The target is a lactate/malate dehydrogenase N-terminal domain-containing protein from rosids, possibly just one domain of it.

Target sequence: MCSQEEETKSWKKLINIAVSGAAGMISNHLLFKLAAGEVFGPDQPIALKLLGSERSFQALEGVAMELEDSLFPLLREVSIGIDPYDVFQDVEWALLIGAKP

Starting nanobody, numbered sequentially along the chain: QVQLQESGGGLVQAGGSLRLSCAASERLSSFLLMGWFRQAPGREREFLAQINLRGDRTYYAESVKDRTTISRDNAKNTVYLEMNNLNADDTGIYFCAANKIWTVRPNEEFDYWGQGTQVTVSS

Predicted structure:
Amino acid sequence: MCSQEEETKSWKKLINIAVSGAAGMISNHLLFKLAAGEVFGPDQPIALKLLGSERSFQALEGVAMELEDSLFPLLREVSIGIDPYDVFQDVEWALLIGAKP
Amino acid sequence: QVQLQESGGGLVQAGGSLRLSCAASERLSSFLLMGWFRQAPGREREFLAQINLRGDRTYYAESVKDRTTISRDNAKNTVYLEMNNLNADDTGIYFCAANKIWTVRPNEEFDYWGQGTQVTVSS
């Protein structure tokens, strides 16, 4: 009984997280950890903004739909863009995945 | 700046068909989501259909899905709406819309809009 009141505290403010290279196999695993709250915490709502390309769009659609179907309570929105300026605008975090120095 | 231009409107007989086109000022492949809406006088704008970048995922409003087709031809830089078996309730201004962002949810707000083309269905 008492634990419910501690668990019902208000959510933190939504943060927007841009992810480049999001269609890759390693990125898929990271996206699910983000959605589950394993990176920013169990009370941190997130919106994922996935950067892809014309070539990767179909794969990224599939990942976005899988994320939506998993019904993560912290994941409030998943979107895809192919223009970096649209995807990275006004985000709190940018995760650059799969880029090689 | 993005410009969308609808064409193909006009007067159509009840029971007939419409075929609308929407031409974009930049490559159509820069739009991950394209859609069609309509607005009858005195009514709110109504979603009709949307189509993804590749054209392999479409979504239609339930009220029109049995007689409506959205398609896109990236080589011609054009998106299309075809609707059959028209009736008086189909009268209105038809708008093309586009986004450079795709989301899983249907009924997403659209960032870019055409000026609209009038379709009038007479009996």
């Amino acid at each position: 009984m008492c634990s419910q009141e501690e668990e019902t505290k208000s959510w933190k403010k939504l943060i927007n997280i841009a992810v480049s290279g999001a269609a890759g196999m390693i990125s898929n695993h990271l996206l699910f950890k983000l959605a589950a709250g394993e990176v920013f915490g169990p009370d941190q709502p997130i919106a994922l903004k996935l950067l892809g390309s014309e070539r990767s769009f179909q794969a990224l659609e599939g990942v976005a739909m899988e994320l939506e179907d998993s019904l993560f309570p912290l994941l409030r929105e998943v979107s895809i863009g192919i223009d970096p300026y649209d995807v990275f605008q006004d985000v709190e975090w940018a995760l650059l995945i799969g880029a090689k120095p | 700046q993005v410009q969308l231009q609808e064409s193909g409107g006009g007067l159509v007989q009840a029971g007939g068909s419409l075929r609308l086109s929407c031409a974009a000022s930049e490559r159509l492949s820069s739009f991950l989501l394209m859609g069609w809406f309509r607005q009858a006088p005195g009514r709110e704008r109504e979603f009709l259909a949307q189509i993804n970048l590749r054209g392999d995922r479409t979504y239609y409003a339930e009220s029109v899905k049995d007689r409506t087709t959205i398609s896109r031809d990236n080589a011609k830089n054009t998106v299309y709406l075809e609707m059959n078996n028209l009736n008086a309730d189909d009268t209105g201004i038809y708008f093309c819309a586009a986004n450079k962002i795709w989301t899983v949810r249907p009924n997403e707000e659209f960032d870019y809009w055409g000026q609209g083309t009038q379709v009038t269905v007479s009996s």

All structures and outcomes here are computational predictions, not experimental observations.

## L53T in CDR2

What happens with L53T, which replaces a leucine resting against the target's helical residues E54 and F57?

The candidate ranks lower, so the starting nanobody remains the working design. Threonine makes no lasting contact, and the binder also loses S29's hydrogen bond to target E54 and L32's contact with target I80, though its R105 now meets target E68. Threonine is probably too short and polar to cover the F57 ring.

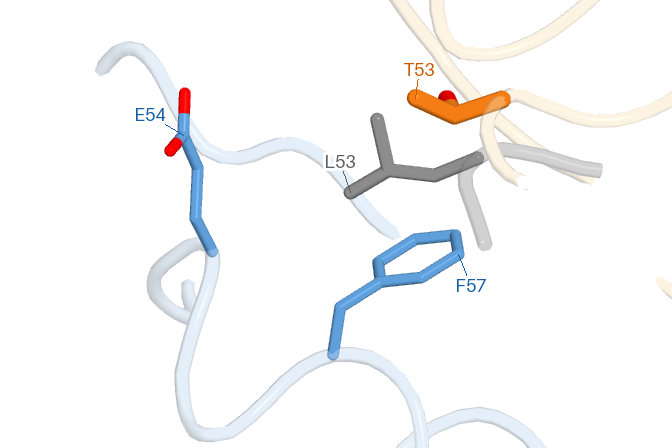
L53T near target E54 and F57, with the old side chain gray, the new one orange and target residues blue. Each close-up shows one of several predicted models, with close polar atoms joined by dashes; a bond that most other predictions lack is treated as absent in the text.

## L32Y in CDR1

Binder L32 nestles among target F57, I80, G81 and I82, where a helix meets a strand. How does L32Y fare there?

It ranks far lower and is dropped. The variant cannot be placed reliably on the target, so its contacts are unknown. A rigid, hydroxyl-tipped ring may be too bulky for this hydrophobic spot.

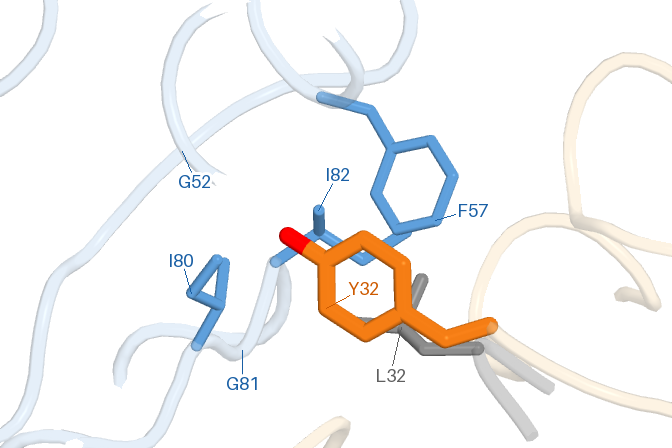
L32Y with target G52, F57, I80, G81 and I82.

## R105L in CDR3

What does R105L do, given that this arginine has no consistent contact with the target?

The ranking falls, and arginine stays. Leucine only grazes target E68, while binder N52 loses touch with target F57 and binder L53 with target E54. Local contacts do not explain the result well, though a positive charge may be useful near such an acidic surface.

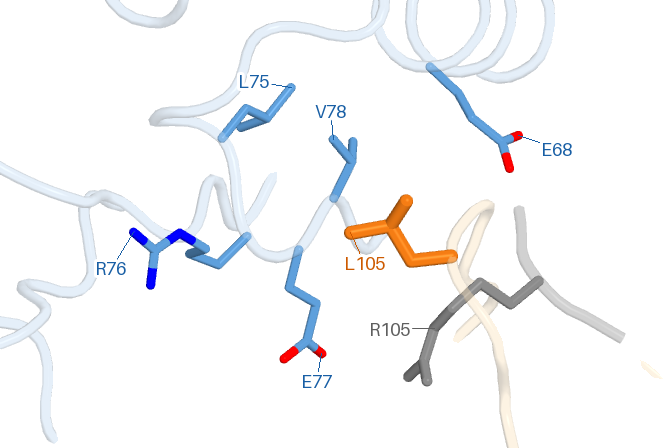
R105L with target E68, L75, R76, E77 and V78.

## L32V in CDR1

How does L32V compare with the leucine that touches target F57, I80, G81 and I82?

The two rank about the same, and leucine is retained. Valine still reaches F57 and I82. Binder I101 gains contact with target S79, but N52 leaves target F57, and W102 loses both its hydrogen bond to target E61 and its contact with A64. A smaller hydrophobic side chain appears tolerable here.

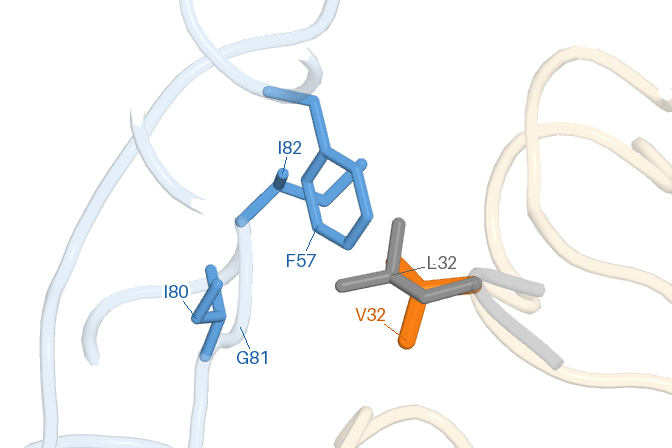
L32V with target F57, I80, G81 and I82.

## L32F, R54W and R105Y

Binder L32 sits against target F57 and I80 through I82, R54 hydrogen-bonds to target Q58, and R105 has no regular partner. What follows from making all three aromatic with L32F, R54W and R105Y?

This candidate ranks far lower and is set aside. No dependable binding arrangement emerges. Crowding at position 32 would agree with the tyrosine result, but no single change can be blamed.

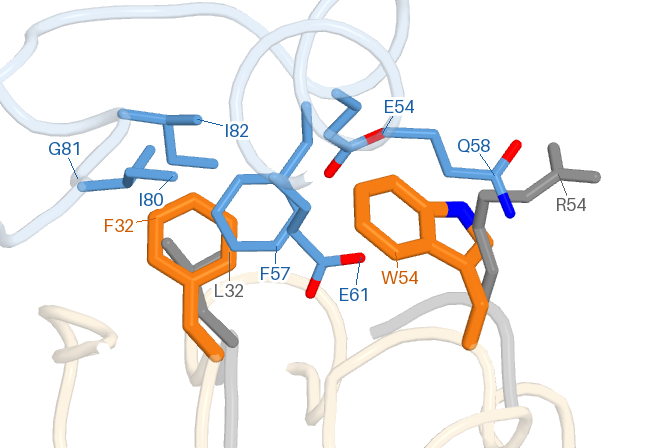
L32F and R54W with target E54, F57, Q58, E61, I80, G81 and I82.

## R54F in CDR2

Binder R54 lies against target Q58 and hydrogen-bonds to it. What is the effect of R54F?

It ranks higher and becomes the working design. The phenylalanine spreads across target E54, F57 and Q58, while binder D56 now supplies a hydrogen bond to Q58. The ring probably covers more of the helix face without leaving that glutamine short of a polar partner.

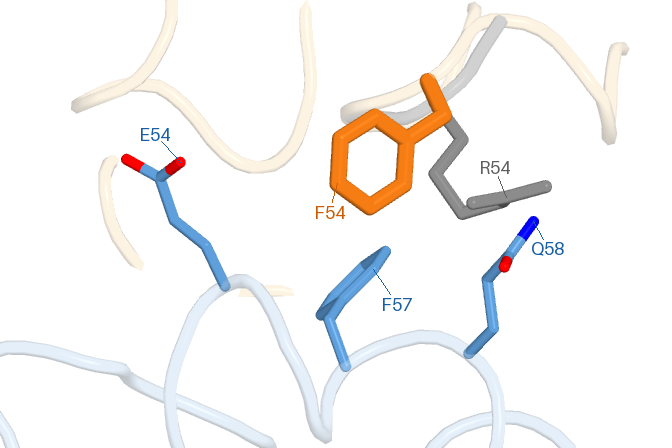
R54F with target E54, F57 and Q58.

## R27N, T103P and R105L

In the working design, R27 brushes target E54, T103 skims the target strand from E77 to S79, and R105 forms a salt bridge with target E68. Where do R27N, T103P and R105L together leave the ranking?

Far lower, with no trustworthy placement on the target, and none is kept. Two positive charges disappear near glutamates, and proline could distort the backbone beside binder W102, which hydrogen-bonds to the strand. Any of these might contribute.

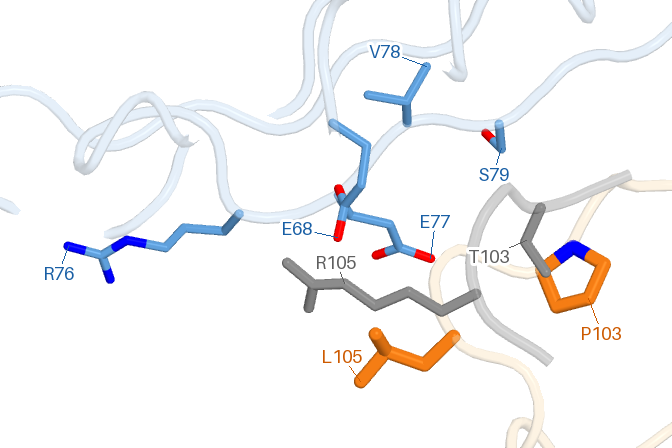
T103P and R105L, laid onto the earlier design's pose, with target E68, R76, E77, V78 and S79.

## L32N in CDR1

What if L32N puts an amide where leucine meets target F57, I80, G81 and I82?

The candidate ranks far lower, and L32 stays. Its position on the target is unresolved. Asparagine is close to leucine in size, so the likely problem is burying a polar group among hydrophobic residues. With the valine and tyrosine results, this suggests a need for a compact, nonpolar side chain.

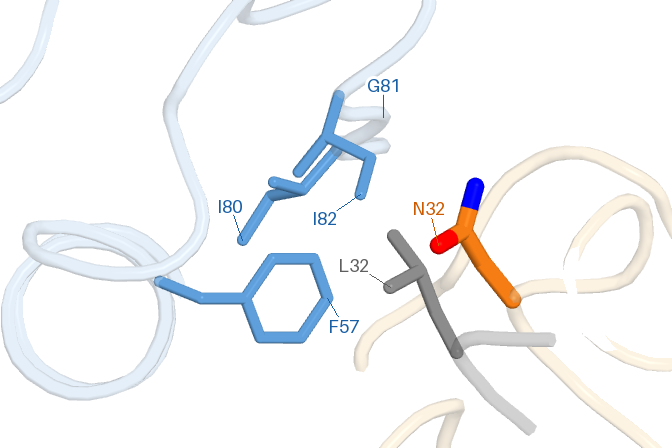
L32N with target F57, I80, G81 and I82.

## R57E in CDR2

Binder R57 makes a salt bridge with target E61 and leans on M65. How does the charge reversal R57E turn out?

It ranks far below the working design and is discarded. The prediction settles on no convincing complex. Glutamate would replace attraction to E61 with repulsion, right beside the already negative binder D56.

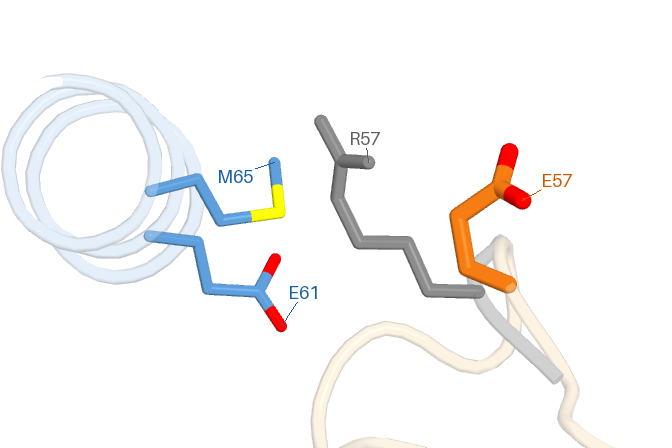
R57E, laid onto the earlier design's pose, with target E61 and M65.

## V104S in CDR3

Binder V104 touches A64, M65 and E68 on the target helix. What comes of V104S?

The candidate ranks higher, and serine joins F54 in the working design. It stays against E68 and adds a hydrogen bond to it. That polar pairing seems to outweigh the lost contacts with A64 and M65, along with those of binder N52 with target F57 and of binder L53 and F54 with target E54.

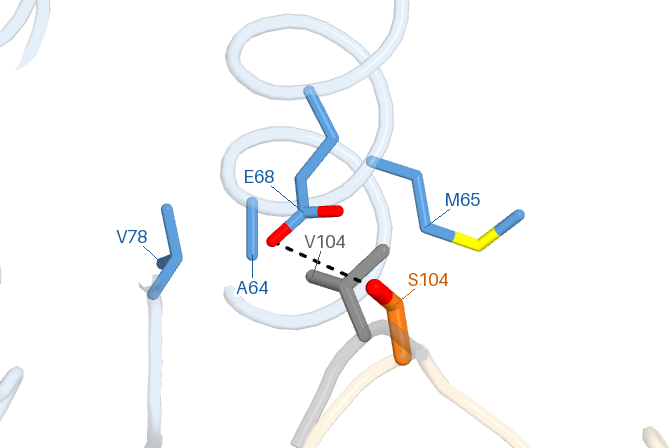
V104S with target A64, M65, E68 and V78.

## L53F in CDR2

Binder L53 now rests against target F57. How does L53F affect the design?

The ranking drops far lower, so leucine remains. The new ring contacts target E54 instead of F57, and binder S29 loses its hydrogen bond to E54. Since threonine also did poorly, this site probably needs leucine's shape as well as its hydrophobicity.

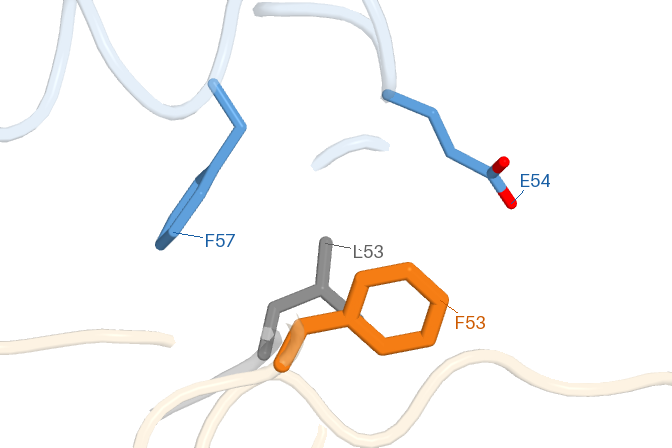
L53F with target E54 and F57.

## Y59M in CDR2

Binder Y59 makes only glancing contact with target M65. Does Y59M make a difference?

The ranking is essentially unchanged, and tyrosine is kept. Methionine finds no stable partner on the target, although binder N52 regains contact with target F57. Position 59 seems too peripheral for this swap to matter much.

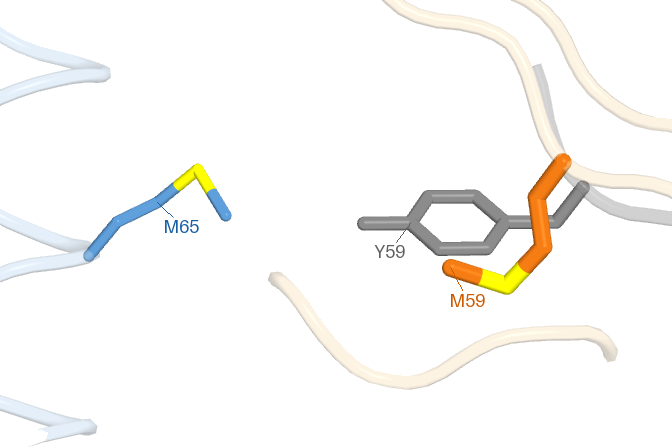
Y59M with target M65.

## E109N in CDR3

What about E109N, at a binder glutamate that does not regularly touch the target?

This candidate ranks higher and is carried forward. Asparagine also stays clear of the target, but binder N52 again meets target F57 and binder L53 meets target E54. No direct contact explains the gain. Removing a negative charge may suit the acidic target, or the loop may settle differently.

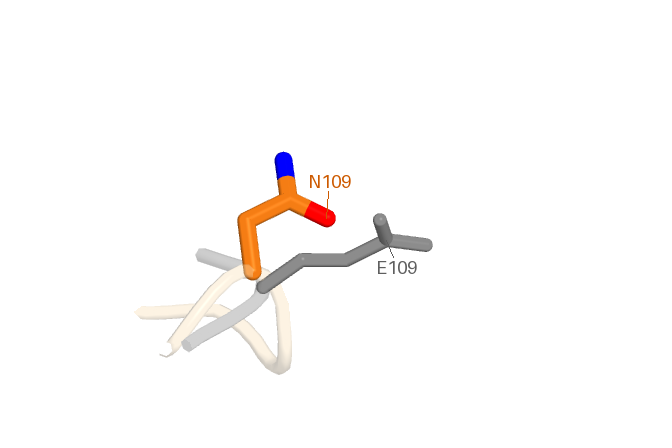
E109N, with no target residue close enough to be drawn.

## N107G in CDR3

Binder N107 has no lasting contact with the target either. What does N107G bring?

It ranks about level with the working design and is not adopted. Glycine gains no partner, though binder S104 lies more closely against target E68. The asparagine side chain appears to contribute little.

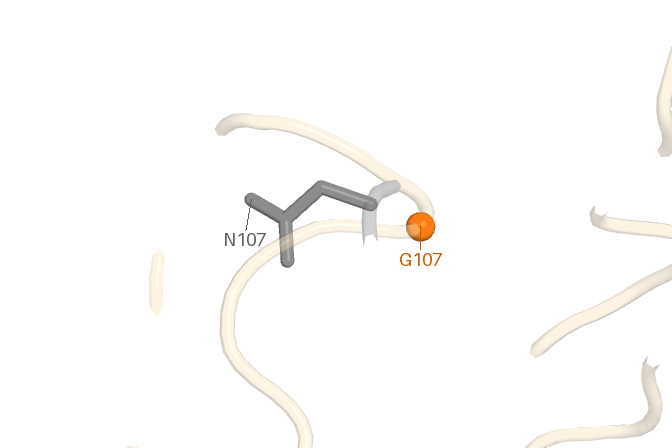
N107G, with no target residue close enough to be drawn.

## N52V, F54V and W102M

Binder N52 touches target F57 and hydrogen-bonds to E61, while binder F54 covers target F57 and Q58. Binder W102 spans target F57, E61, A64, M65 and I80, with a hydrogen bond to E61 and a backbone one to I80. What results from N52V, F54V and W102M?

The combination ranks far lower and is rejected. V52 just grazes target F57, V54 meets target E54 and F57, and M102 keeps only F57 and the backbone bond. Binder S29, L32 and L53 lose contacts too, and new ones from K100, I101 and R105 do not compensate. Losing the tryptophan's broad coverage and the hydrogen bonds to E61 is a plausible cause, but the changes are not separated.

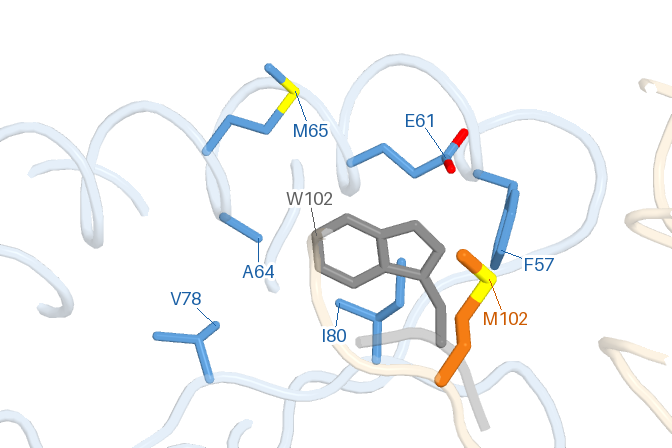
W102M with target F57, E61, A64, M65, V78 and I80.

## L53E in CDR2

How does the design respond to L53E, where leucine lies against target E54 and F57?

It ranks far lower, and L53 is retained. Glutamate scarcely reaches F57, and the binder loses the links from S29 to target E54, L32 to I80 and N52 to F57, while S104 gains a backbone hydrogen bond with target V78. The acid probably repels E54 and, like the other replacements here, covers F57 poorly.

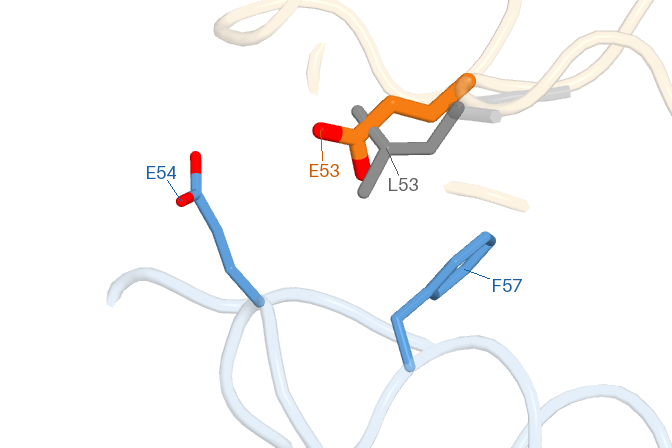
L53E with target E54 and F57.

## F54Q, T103S and S104T

Binder F54 contacts target F57 and Q58, T103 sits against target S79, and S104 hydrogen-bonds to target E68. How do F54Q, T103S and S104T perform together?

They rank far lower, leaving the working design as it is. Q54 touches only target Q58, and S103 merely brushes the strand. T104 contacts target E68 without hydrogen-bonding to it and forms a backbone bond with V78. Features of two earlier gains vanish together, which may explain the fall, though no change is isolated.

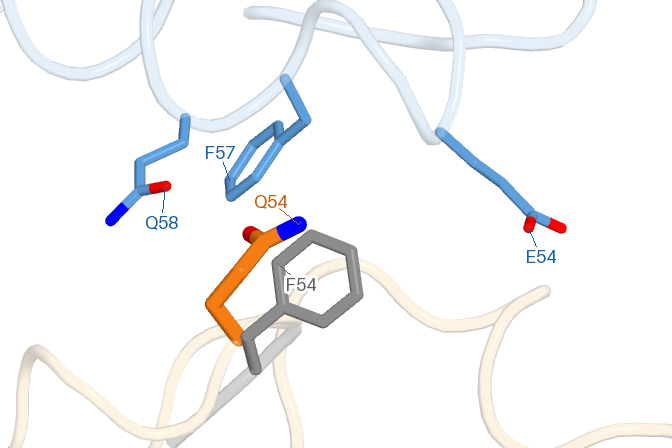
F54Q with target E54, F57 and Q58.

## M34A, P106I and N107G

Binder M34 in CDR1 and P106 and N107 in CDR3 all lack persistent target contacts. What happens with M34A, P106I and N107G?

The candidate ranks higher, and all three enter the working design. None of the new residues engages the target, but binder R105 gains a salt bridge with target E77. A shift in CDR3 could be responsible. N107G alone was neutral, so the gain presumably involves one or both of the others, though their shares are unknown.

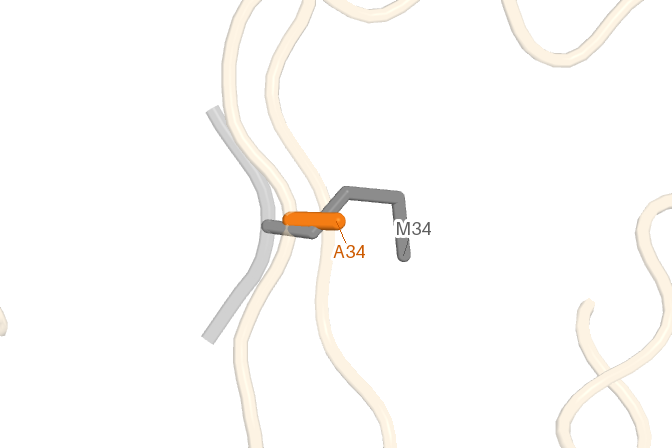
M34A, with no target residue close enough to be drawn.

## The resulting design

The best design carries M34A, R54F, V104S, P106I, N107G and E109N. It ranks far higher than the start, and its interface is predicted with confidence.

Final sequence: QVQLQESGGGLVQAGGSLRLSCAASERLSSFLLAGWFRQAPGREREFLAQINLFGDRTYYAESVKDRTTISRDNAKNTVYLEMNNLNADDTGIYFCAANKIWTSRIGENFDYWGQGTQVTVSS

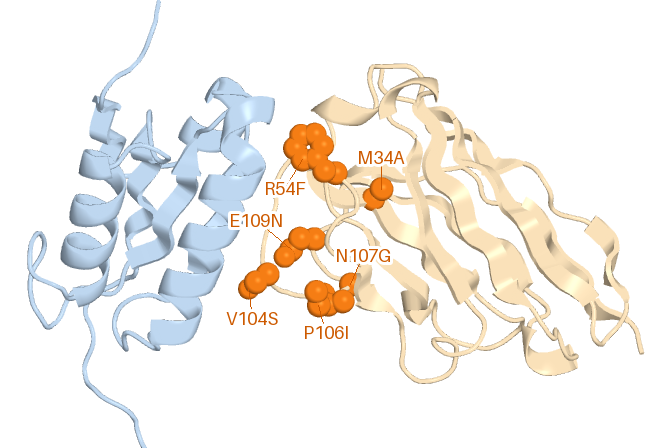
The final complex, with the target pale blue, the binder pale orange and side chains that differ from the start as orange spheres.

## What does this target want from a binder?

The predictions favor a hydrophobic center around target F57 and I80, edged with polar partners for the target's glutamates. Binder position 32 suits a compact aliphatic residue, leucine or valine, and position 53 suits leucine. Phenylalanine does well at 54, against the helix near target Q58. W102 bridges helix and strand and, like N52, hydrogen-bonds to target E61, although neither is tested alone.

Around that center, the predictions favor arginine at 57 for target E61, serine at 104 for target E68, and arginine at 105, which finally pairs with target E77. Binder R27 and S29 engage target E54, and T103 rests on target S79. Positions without direct contacts can also help, as neutral asparagine does at 109.

The changes to avoid, by these predictions, are bulky rings or polar groups at 32, a shorter polar residue or an aromatic one at 53, and negative charges at 53 or 57, where they would face the target's glutamates.